Side-chain swaps in an antibody Fv against CCR4-NOT transcription complex subunit 9

Target, CCR4-NOT transcription complex subunit 9 from Agaricomycetes: METGSELSKTVAIFIVQKILLDETGLTYICHTYERFYAVGTVLSNMVNQLVETQAVRLLKHVVRCYLRLSDNLRYHQSYTL

Starting Fv, with heavy chain (HC) and light chain (LC) each numbered sequentially: VH: QVQLVESGGGVVQPGRSLRLSCAASGFSFSLYIAHWVRQAPGKGLEWVAVIFSGVDFIYYTDSVKGRFTISRDNSKNTLYLQMNTLRAEDTAVYYCARETFSDKNPDVFGMDVWGKGTTVTVSS VL: DIQMTQSPSSLSASVGDRVTITCRASQSVSSYLNWYQQKPGKAPKLLIYAASNLESGVPSRFSGSGSGTDFTLTISSLQPEDFATYYCQQDVSLPYTFGGGTKVEIK

Predicted complex (target, then binder):
């Protein structure tokens, strides 16, 4: 099911992941709490629907994003569950 | 050293319960997707269950749904498998494994760290 | 569920031989296919992920290829330590599934 909602979540997750996997991108996002928190909030807002539809591949990419955010020593505690 | 160590296996009668543990060291298990995989004597590998990190998602193979429960305790860095209503066909070596991805390729995943296994034997 | 069929179930080969193991999926898994090596009494060890990528510390004589439904693991020059059972595994959909295994034995 590739409705506009699922397609836009897919695109958003891949864009966020691409930024976070780049060292400059991770440093930029984690430079301020506001950017760090905003990225985390975007990911969290998508999760419930992805769990409900069992979108396993997209959920694995969300986990990748959380793990990448936790690599920054300043904020690693904020995103552990 | 990154390591996983299972425990809790044993010989039990059908209908009984066991709880397996998988203790992690050298990394924070709460940050990774974790699996149980089993192997019956002389047979191949069978995937059993997954618990995701960072999201509330758990999934089981059909033959164990309703009988097995995967969980983890982040304060103890430990993964668990509660096995209820055990059957002869549950006899196997049980491995825990973490799933991760390459730093070089963000779209790929693999079970890169495995425990040594713990043996469960279900017999009359 | 995606069924994984490995071929052959076993083979005998000599040190120095080129060995090819195949894995077929019942539906497309794109490139999301892993290969594991398992020696008797030991846990599986990841060799190849995403069809063709060598895991760190795996000798370059191992290689993987394929996409979609048909995949191959190749050992270019078999060594004594390569006698083991090899499993393919898809990680595109749950439940994850393994092939039946290919036992590689010394001739």
């Amino acid at each position: 099911m590739e409705t506009g909602s699922e397609l836009s979540k897919t695109v958003a997750i891949f864009i966020v992941q691409k930024i976070l996997l780049d060292e400059t991108g991770l440093t930029y996002i984690c430079h301020t709490y506001e950017r760090f928190y905003a990225v985390g909030t975007v990911l969290s807002n998508m999760v419930n629907q992805l769990v409900e539809t069992q979108a396993v591949r997209l959920l694995k990419h969300v986990v990748r994003c959380y793990l990448r955010l936790s690599d920054n020593l300043r904020y690693h505690q904020s995103y552990t569950l | 050293q990154v390591q996983l160590v299972e425990s809790g296996g044993g010989v039990v009668q059908p209908g009984r319960s066991l709880r397996l543990s998988c203790a992690a060291s050298g990394f924070s298990f709460s940050l990774y997707i974790a699996h149980w995989v089993r192997q019956a004597p002389g047979k191949g590998l069978e995937w059993v269950a997954v618990i995701f990190s960072g999201v509330d998602f758990i999934y089981y193979t059909d033959s164990v749904k309703g009988r097995f429960t995967i969980s983890r305790d982040n304060s103890k860095n430990t993964l668990y498998l509660q096995m209820n209503t055990l059957r002869a066909e549950d006899t196997a070596v049980y491995y825990c494994a973490r799933e991760t991805f390459s730093d070089k390729n963000p779209d790929v995943f693999g079970m890169d760290v495995w425990g040594k296994g713990t043996t469960v034997t279900v017999s009359s | 569920d995606i069924q994984m069929t490995q071929s052959p179930s076993s083979l005998s080969a000599s040190v120095g031989d080129r060995v090819t193991i195949t894995c077929r999926a019942s539906q497309s898994v794109s490139s999301y296919l892993n290969w594991y090596q398992q020696k008797p009494g030991k846990a599986p060890k990841l060799l190849i992920y995403a069809a063709s990528n060598l895991e760190s510390g795996v000798p370059s004589r191992f290689s993987g290829s394929g996409s979609g439904t048909d995949f191959t693991l190749t050992i270019s020059s078999l060594q004594p330590e390569d006698f083991a059972t090899y499993y393919c595994q898809q990680d595109v959909s749950l439940p994850y599934t393994f092939g039946g295994g290919t036992k590689v034995e010394i001739k």

All structures and binding effects described here were predicted by computation, not measured.

1. The first mutant was HC I33D + HC S102Y + LC Y32H. HC I33 had rested on target K60 and V63, HC S102 had grazed target R64, and LC Y32 had hydrogen-bonded to target R57. Computed binding went down sharply from the starting design. No reliable pose emerged, leaving the cause uncertain, although burying an aspartate beside a valine could have been costly.

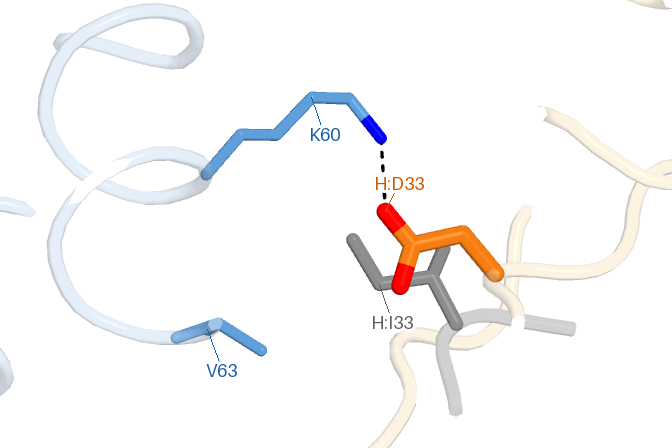
HC I33D beside target K60 and V63, with the old side chain gray, the new one orange and target residues blue. The close-ups each come from a single predicted structure, whose polar contacts are dashed; the text goes by what most predictions agree on, which may be fewer bonds.

2. HC F52H + HC E99K + HC F101L replaced rings lying against target L59, K60 and V63 (F52) and R64 and L67 (F101), and a glutamate salt-bridged to target K60. The mutant ranked far worse than the start. It could not be placed reliably; repulsion between the new lysine and target K60 was one plausible cause.

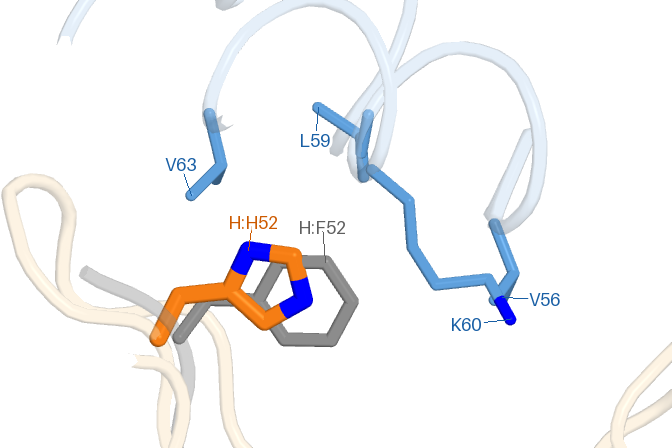
HC F52H with target V56, L59, K60 and V63.

3. HC S53P + HC F57R altered CDR-H2, where S53 had brushed target V63 and F57 had covered target V51, Q54 and L59. The predicted effect was positive, making this the best design so far. The proline packed against target V63 and L67, while the arginine kept contact with target V51 and L59 and hydrogen-bonded to the target backbone at V47 and L50. HC Y59 also engaged target V51 and T53. Added nonpolar packing, backbone anchoring or both may have helped.

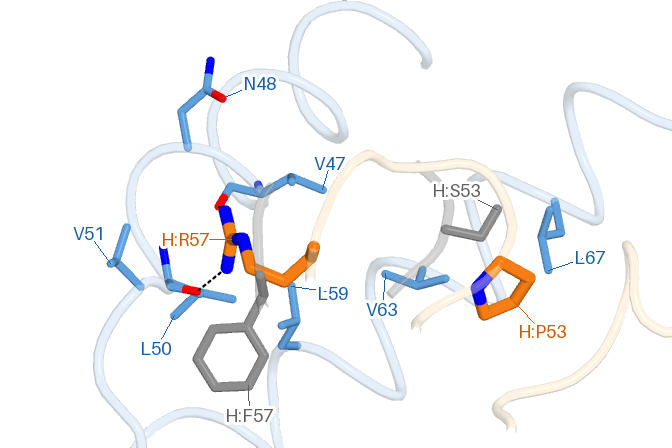
HC S53P + HC F57R with target V47, L50, V51, L59, V63 and L67.

4. In HC F52M + HC S102R, the old phenylalanine had spanned target V56, L59, K60 and V63, and the serine had skimmed target R64. Computed binding was essentially unchanged, and neither swap was kept. Methionine still met target L59 and K60, perhaps supplying enough nonpolar surface, while arginine found no lasting partner.

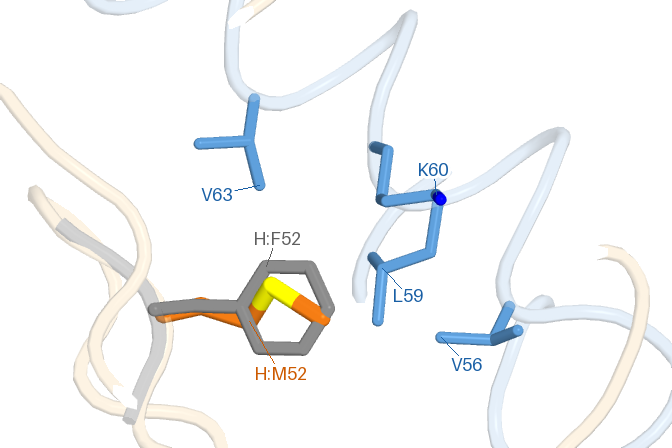
HC F52M with target V56, L59, K60 and V63.

5. HC S30Q + LC Y32E changed a serine at the edge of target L67 and a CDR-L1 tyrosine lying against target R57. The mutant came out behind in the prediction. Glutamine only grazed the target's C-terminus. Glutamate formed a salt bridge with target R57, but LC D91 and HC D107 lost their bonds to that arginine, suggesting that the new pairing displaced existing ones.

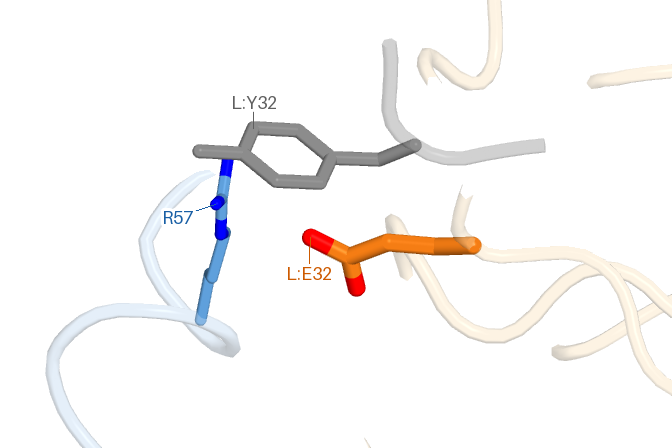
LC Y32E with target R57.

6. The next mutant carried HC F52Y + HC F109L + LC D91T. The phenylalanines had together covered the target helix from V56 to V63, and the aspartate had bonded to target R57 and K60. It was expected to be a much weaker binder than the best design so far. Without a dependable pose, contacts could not explain the drop.

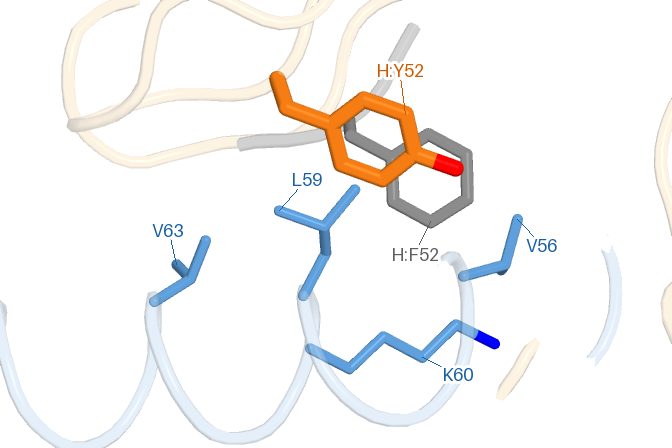
HC F52Y with target V56, L59, K60 and V63.

7. HC Y59N + HC F109I exchanged two aromatic residues. The tyrosine had hydrogen-bonded to the backbone of target V51 and touched target T53; the phenylalanine had lain across target R57, K60 and H61. Computed binding went down. Neither replacement held a steady contact, probably because the smaller side chains lacked the reach.

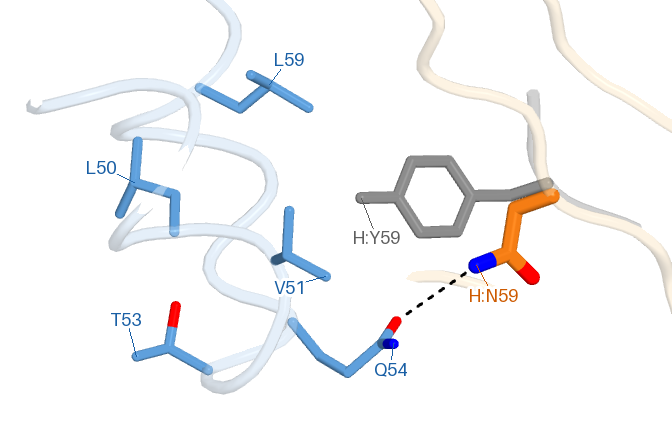
HC Y59N with target V51, T53 and Q54.

8. Before HC D107Q + HC F109Y + LC S93F, the aspartate had hydrogen-bonded to target Q17 and R57, the phenylalanine had covered target R57, K60 and H61, and the serine had skirted target T53, Q54 and V56. The predicted effect was strongly negative. Tyrosine added hydrogen bonds to target K60 and H61, but glutamine lost target Q17 and LC F93 found no partner. Contacts with target L50 and T53 also lapsed elsewhere, and such losses may have outweighed the new bonds.

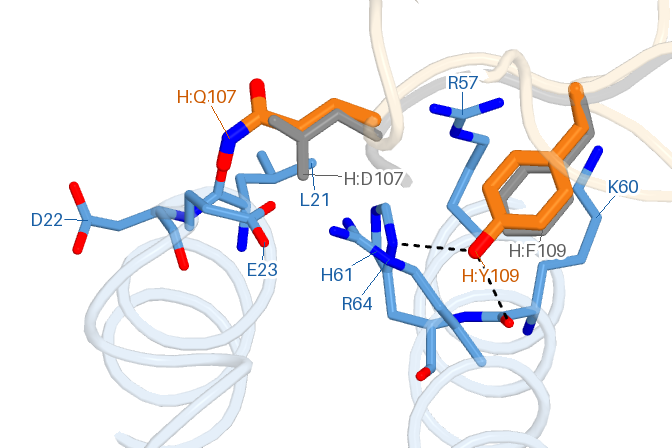
HC D107Q + HC F109Y with target R57, K60, H61 and R64.

9. HC L31I + HC R57Q + HC F109L replaced a leucine grazing target L67, the arginine bonded to target V47 and L50, and the ring over target R57, K60 and H61. This mutant ranked far worse. Isoleucine stayed peripheral, glutamine touched target V47 and V51 without the backbone hydrogen bonds, and HC L109 disengaged. Shortening at HC 57 and 109 was the likely problem.

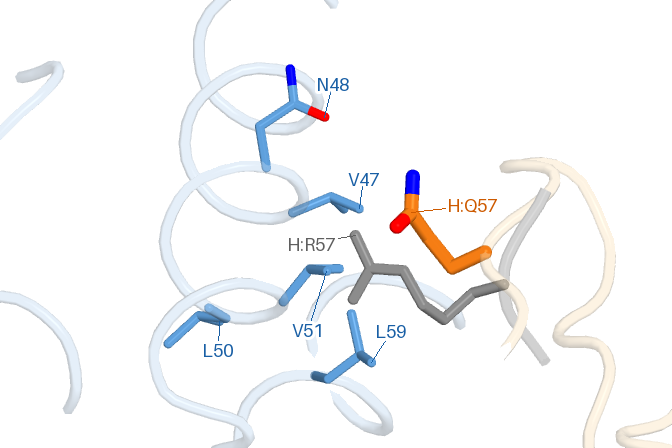
HC R57Q with target V47, L50, V51 and L59.

10. HC P106K + HC F109W lay in CDR-H3, where P106 had touched target L21 and F109 had met target R57, K60 and H61. A weaker binder was expected. Tryptophan preserved the ring's contacts, whereas lysine left target L21 and only brushed the like-charged target R64. Losing proline's packing and rigidity may have mattered, though tryptophan's bulk could not be excluded.

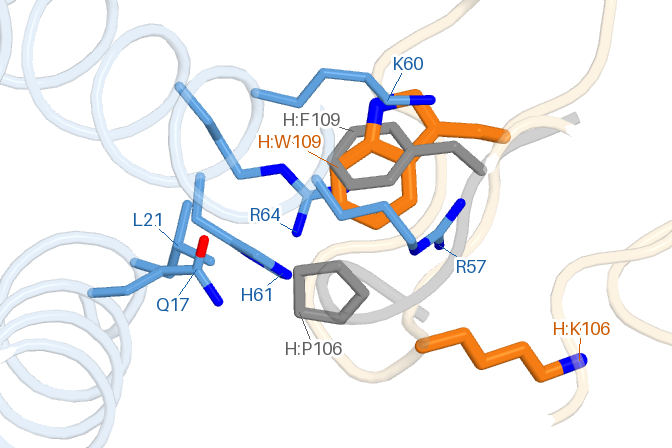
HC P106K + HC F109W with target L21, R57, K60, H61 and R64.

11. In HC P53T + HC Y59M, the proline had sat against target V63 and L67, and the tyrosine had engaged target V51 and T53. Computed binding went down steeply. Threonine retained only target L67, and methionine merely skimmed target E52 and T53. Methionine has no hydroxyl to offer the target backbone, which probably contributed.

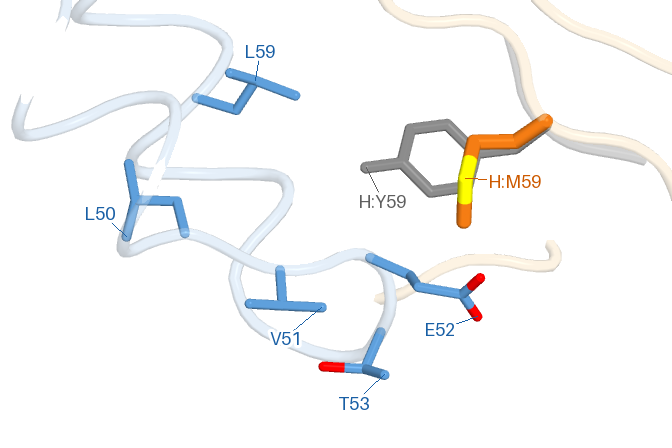
HC Y59M with target V51, E52 and T53.

12. HC D107Y + LC Y32I swapped the aspartate bonded to target Q17 and R57 and the tyrosine resting on target R57. In the prediction, the mutant came out far behind. The new ring packed against target Q17, L21 and H61 without the old hydrogen bonds, isoleucine lost contact, and CDR-H2 gave up some packing. The added surface apparently did not repay those losses.

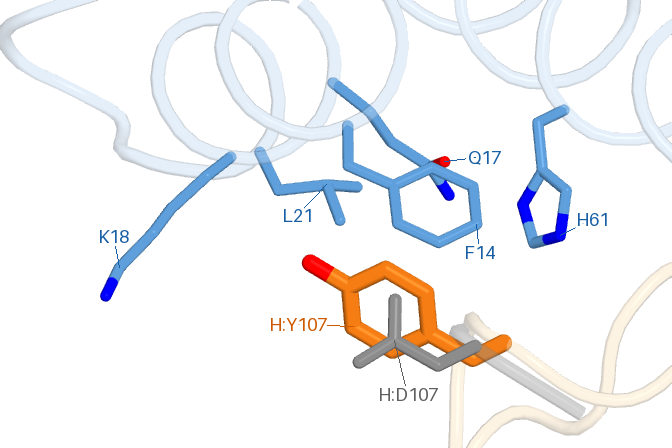
HC D107Y with target Q17, L21 and H61.

13. HC F101G + HC D107E + LC L94F involved a ring on target R64, the aspartate bonded to target Q17 and R57, and a CDR-L3 leucine that touched target V56 and made backbone hydrogen bonds with target T53. The predicted effect was large and negative. Glycine hardly reached target R64, glutamate paired instead with target K18, and phenylalanine kept only target V56. HC Y59 also let go, suggesting that the grip around target T53 had loosened.

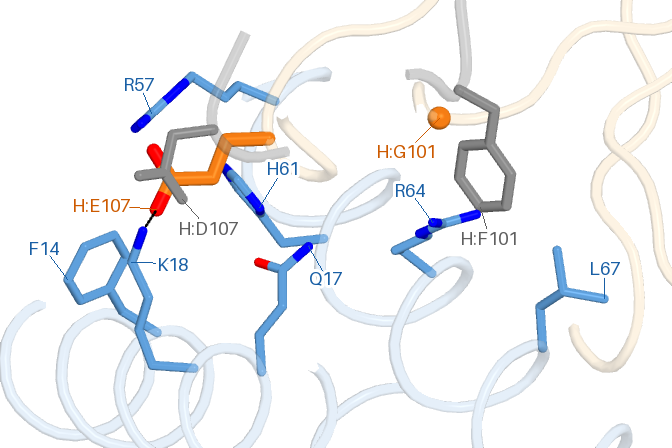
HC F101G + HC D107E with target Q17, K18, R57 and R64.

14. HC L31R + HC V55I + HC F101W changed a CDR-H1 leucine grazing target L67, a valine against target V47 and V63, and the ring on target R64. Computed binding went up, and the mutant became the best design so far. Arginine formed a salt bridge with target D71, while isoleucine and tryptophan kept their predecessors' partners. The charge pair was a plausible cause, but the larger nonpolar side chains could also have contributed.

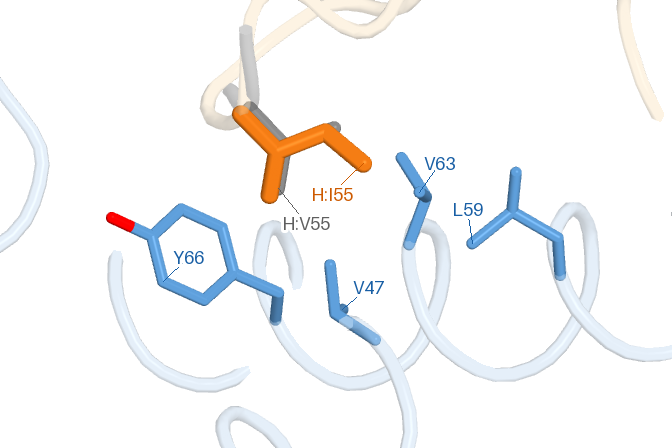
HC V55I with target V47, L59, V63 and Y66.

15. HC R31L + HC R57F + LC Y96F replaced the side chains bonded to target D71, to the target backbone at V47 and L50, and to target K60, respectively. The mutant ranked much worse than the best design so far. The pose shifted, with leucine on target Y66 and L67, HC F57 on target S44, V47 and L59, and LC F96 on target V56. Nonpolar packing seemed a poor substitute for polar bonds that helped position the Fv.

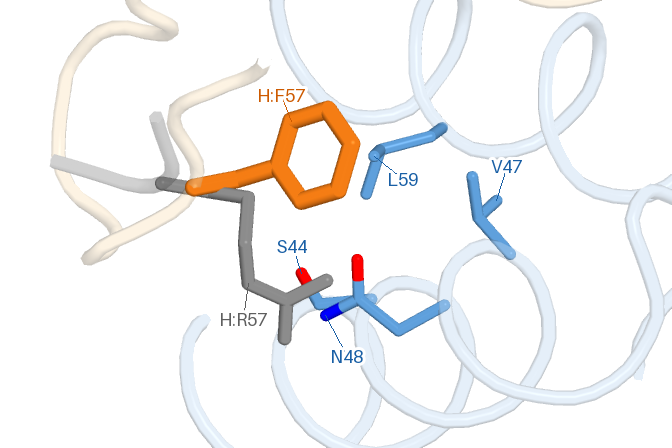
HC R57F with target S44, V47, N48 and L59.

16. In HC P53R + HC S102W + LC V92Y, the proline had packed against target V63 and L67, the serine had grazed target R64, and the valine had skirted target Q54, V56 and R57. A far weaker binder was predicted. Tryptophan spread over target Q17, L21, R64, C65 and R68, and tyrosine bonded to target R57. However, HC R53 missed target V63 and HC R57 lost its bond to target L50, so a disturbed CDR-H2 may have outweighed the gains.

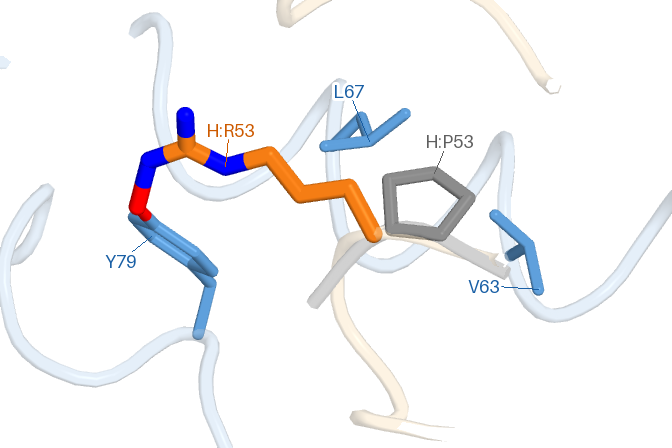
HC P53R with target V63, L67 and Y79.

17. HC G54I + HC D107N + HC G110I changed a glycine near target Y66, an aspartate that by then only brushed target F14, R57 and H61, and a glycine with no steady partner. The mutant came out ahead in the prediction and was kept. HC I54 packed against target Y66, L67 and Y79, asparagine hydrogen-bonded to target Q17 and H61, and HC I110 made no lasting contact. Covering the nonpolar patch and adding polar bonds were both plausible contributors.

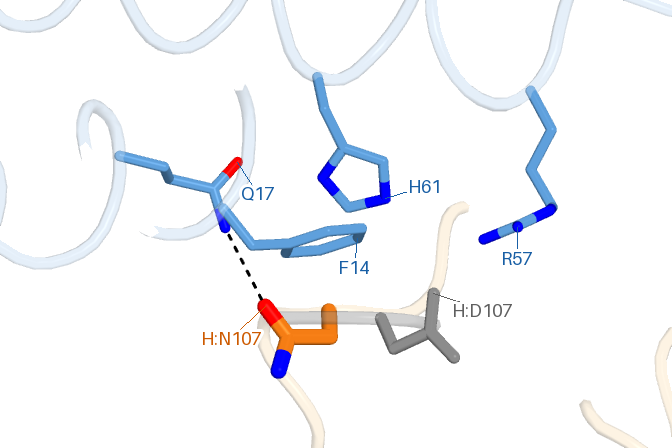
HC D107N with target F14, Q17, R57 and H61.

The best design overall combined the swaps of mutants 3, 14 and 17, HC L31R + S53P + G54I + V55I + F57R + F101W + D107N + G110I. It ranked far better than the start and had a confidently predicted interface.

Final sequence: VH: QVQLVESGGGVVQPGRSLRLSCAASGFSFSRYIAHWVRQAPGKGLEWVAVIFPIIDRIYYTDSVKGRFTISRDNSKNTLYLQMNTLRAEDTAVYYCARETWSDKNPNVFIMDVWGKGTTVTVSS VL: DIQMTQSPSSLSASVGDRVTITCRASQSVSSYLNWYQQKPGKAPKLLIYAASNLESGVPSRFSGSGSGTDFTLTISSLQPEDFATYYCQQDVSLPYTFGGGTKVEIK

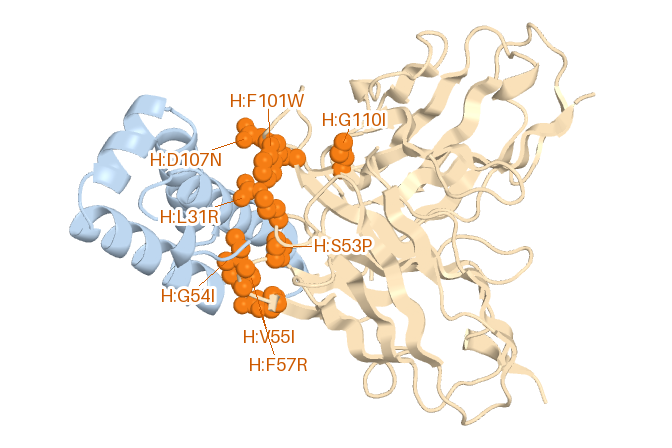
The final complex, with the target pale blue, the binder pale orange and side chains differing from the start as orange spheres.

Because swaps were always combined, preferences at single positions remained inferences. The predictions favored a nonpolar CDR-H2 surface, HC F52, P53, I54 and I55, against target V47, L59, V63, Y66 and L67, with methionine apparently tolerated at HC 52. Beside it, they favored long hydrogen-bond donors, HC R57 and Y59, reaching the target backbone at V47, L50 and V51, while LC L94 held target T53 and V56.

For the target's charged residues, they favored opposite charges and aromatic cover: HC R31 at target D71, HC E99 and LC Y96 at target K60, LC Y32 on target R57, HC W101 on target R64, and HC F109 across target K60, H61 and R64. A short polar side chain at HC 107 suited target Q17.

The predictions disfavored mutants that removed these polar anchors, enlarged HC 107, or replaced HC P53, HC F109 or LC Y32. New contacts often failed to raise computed binding when established ones were lost alongside them.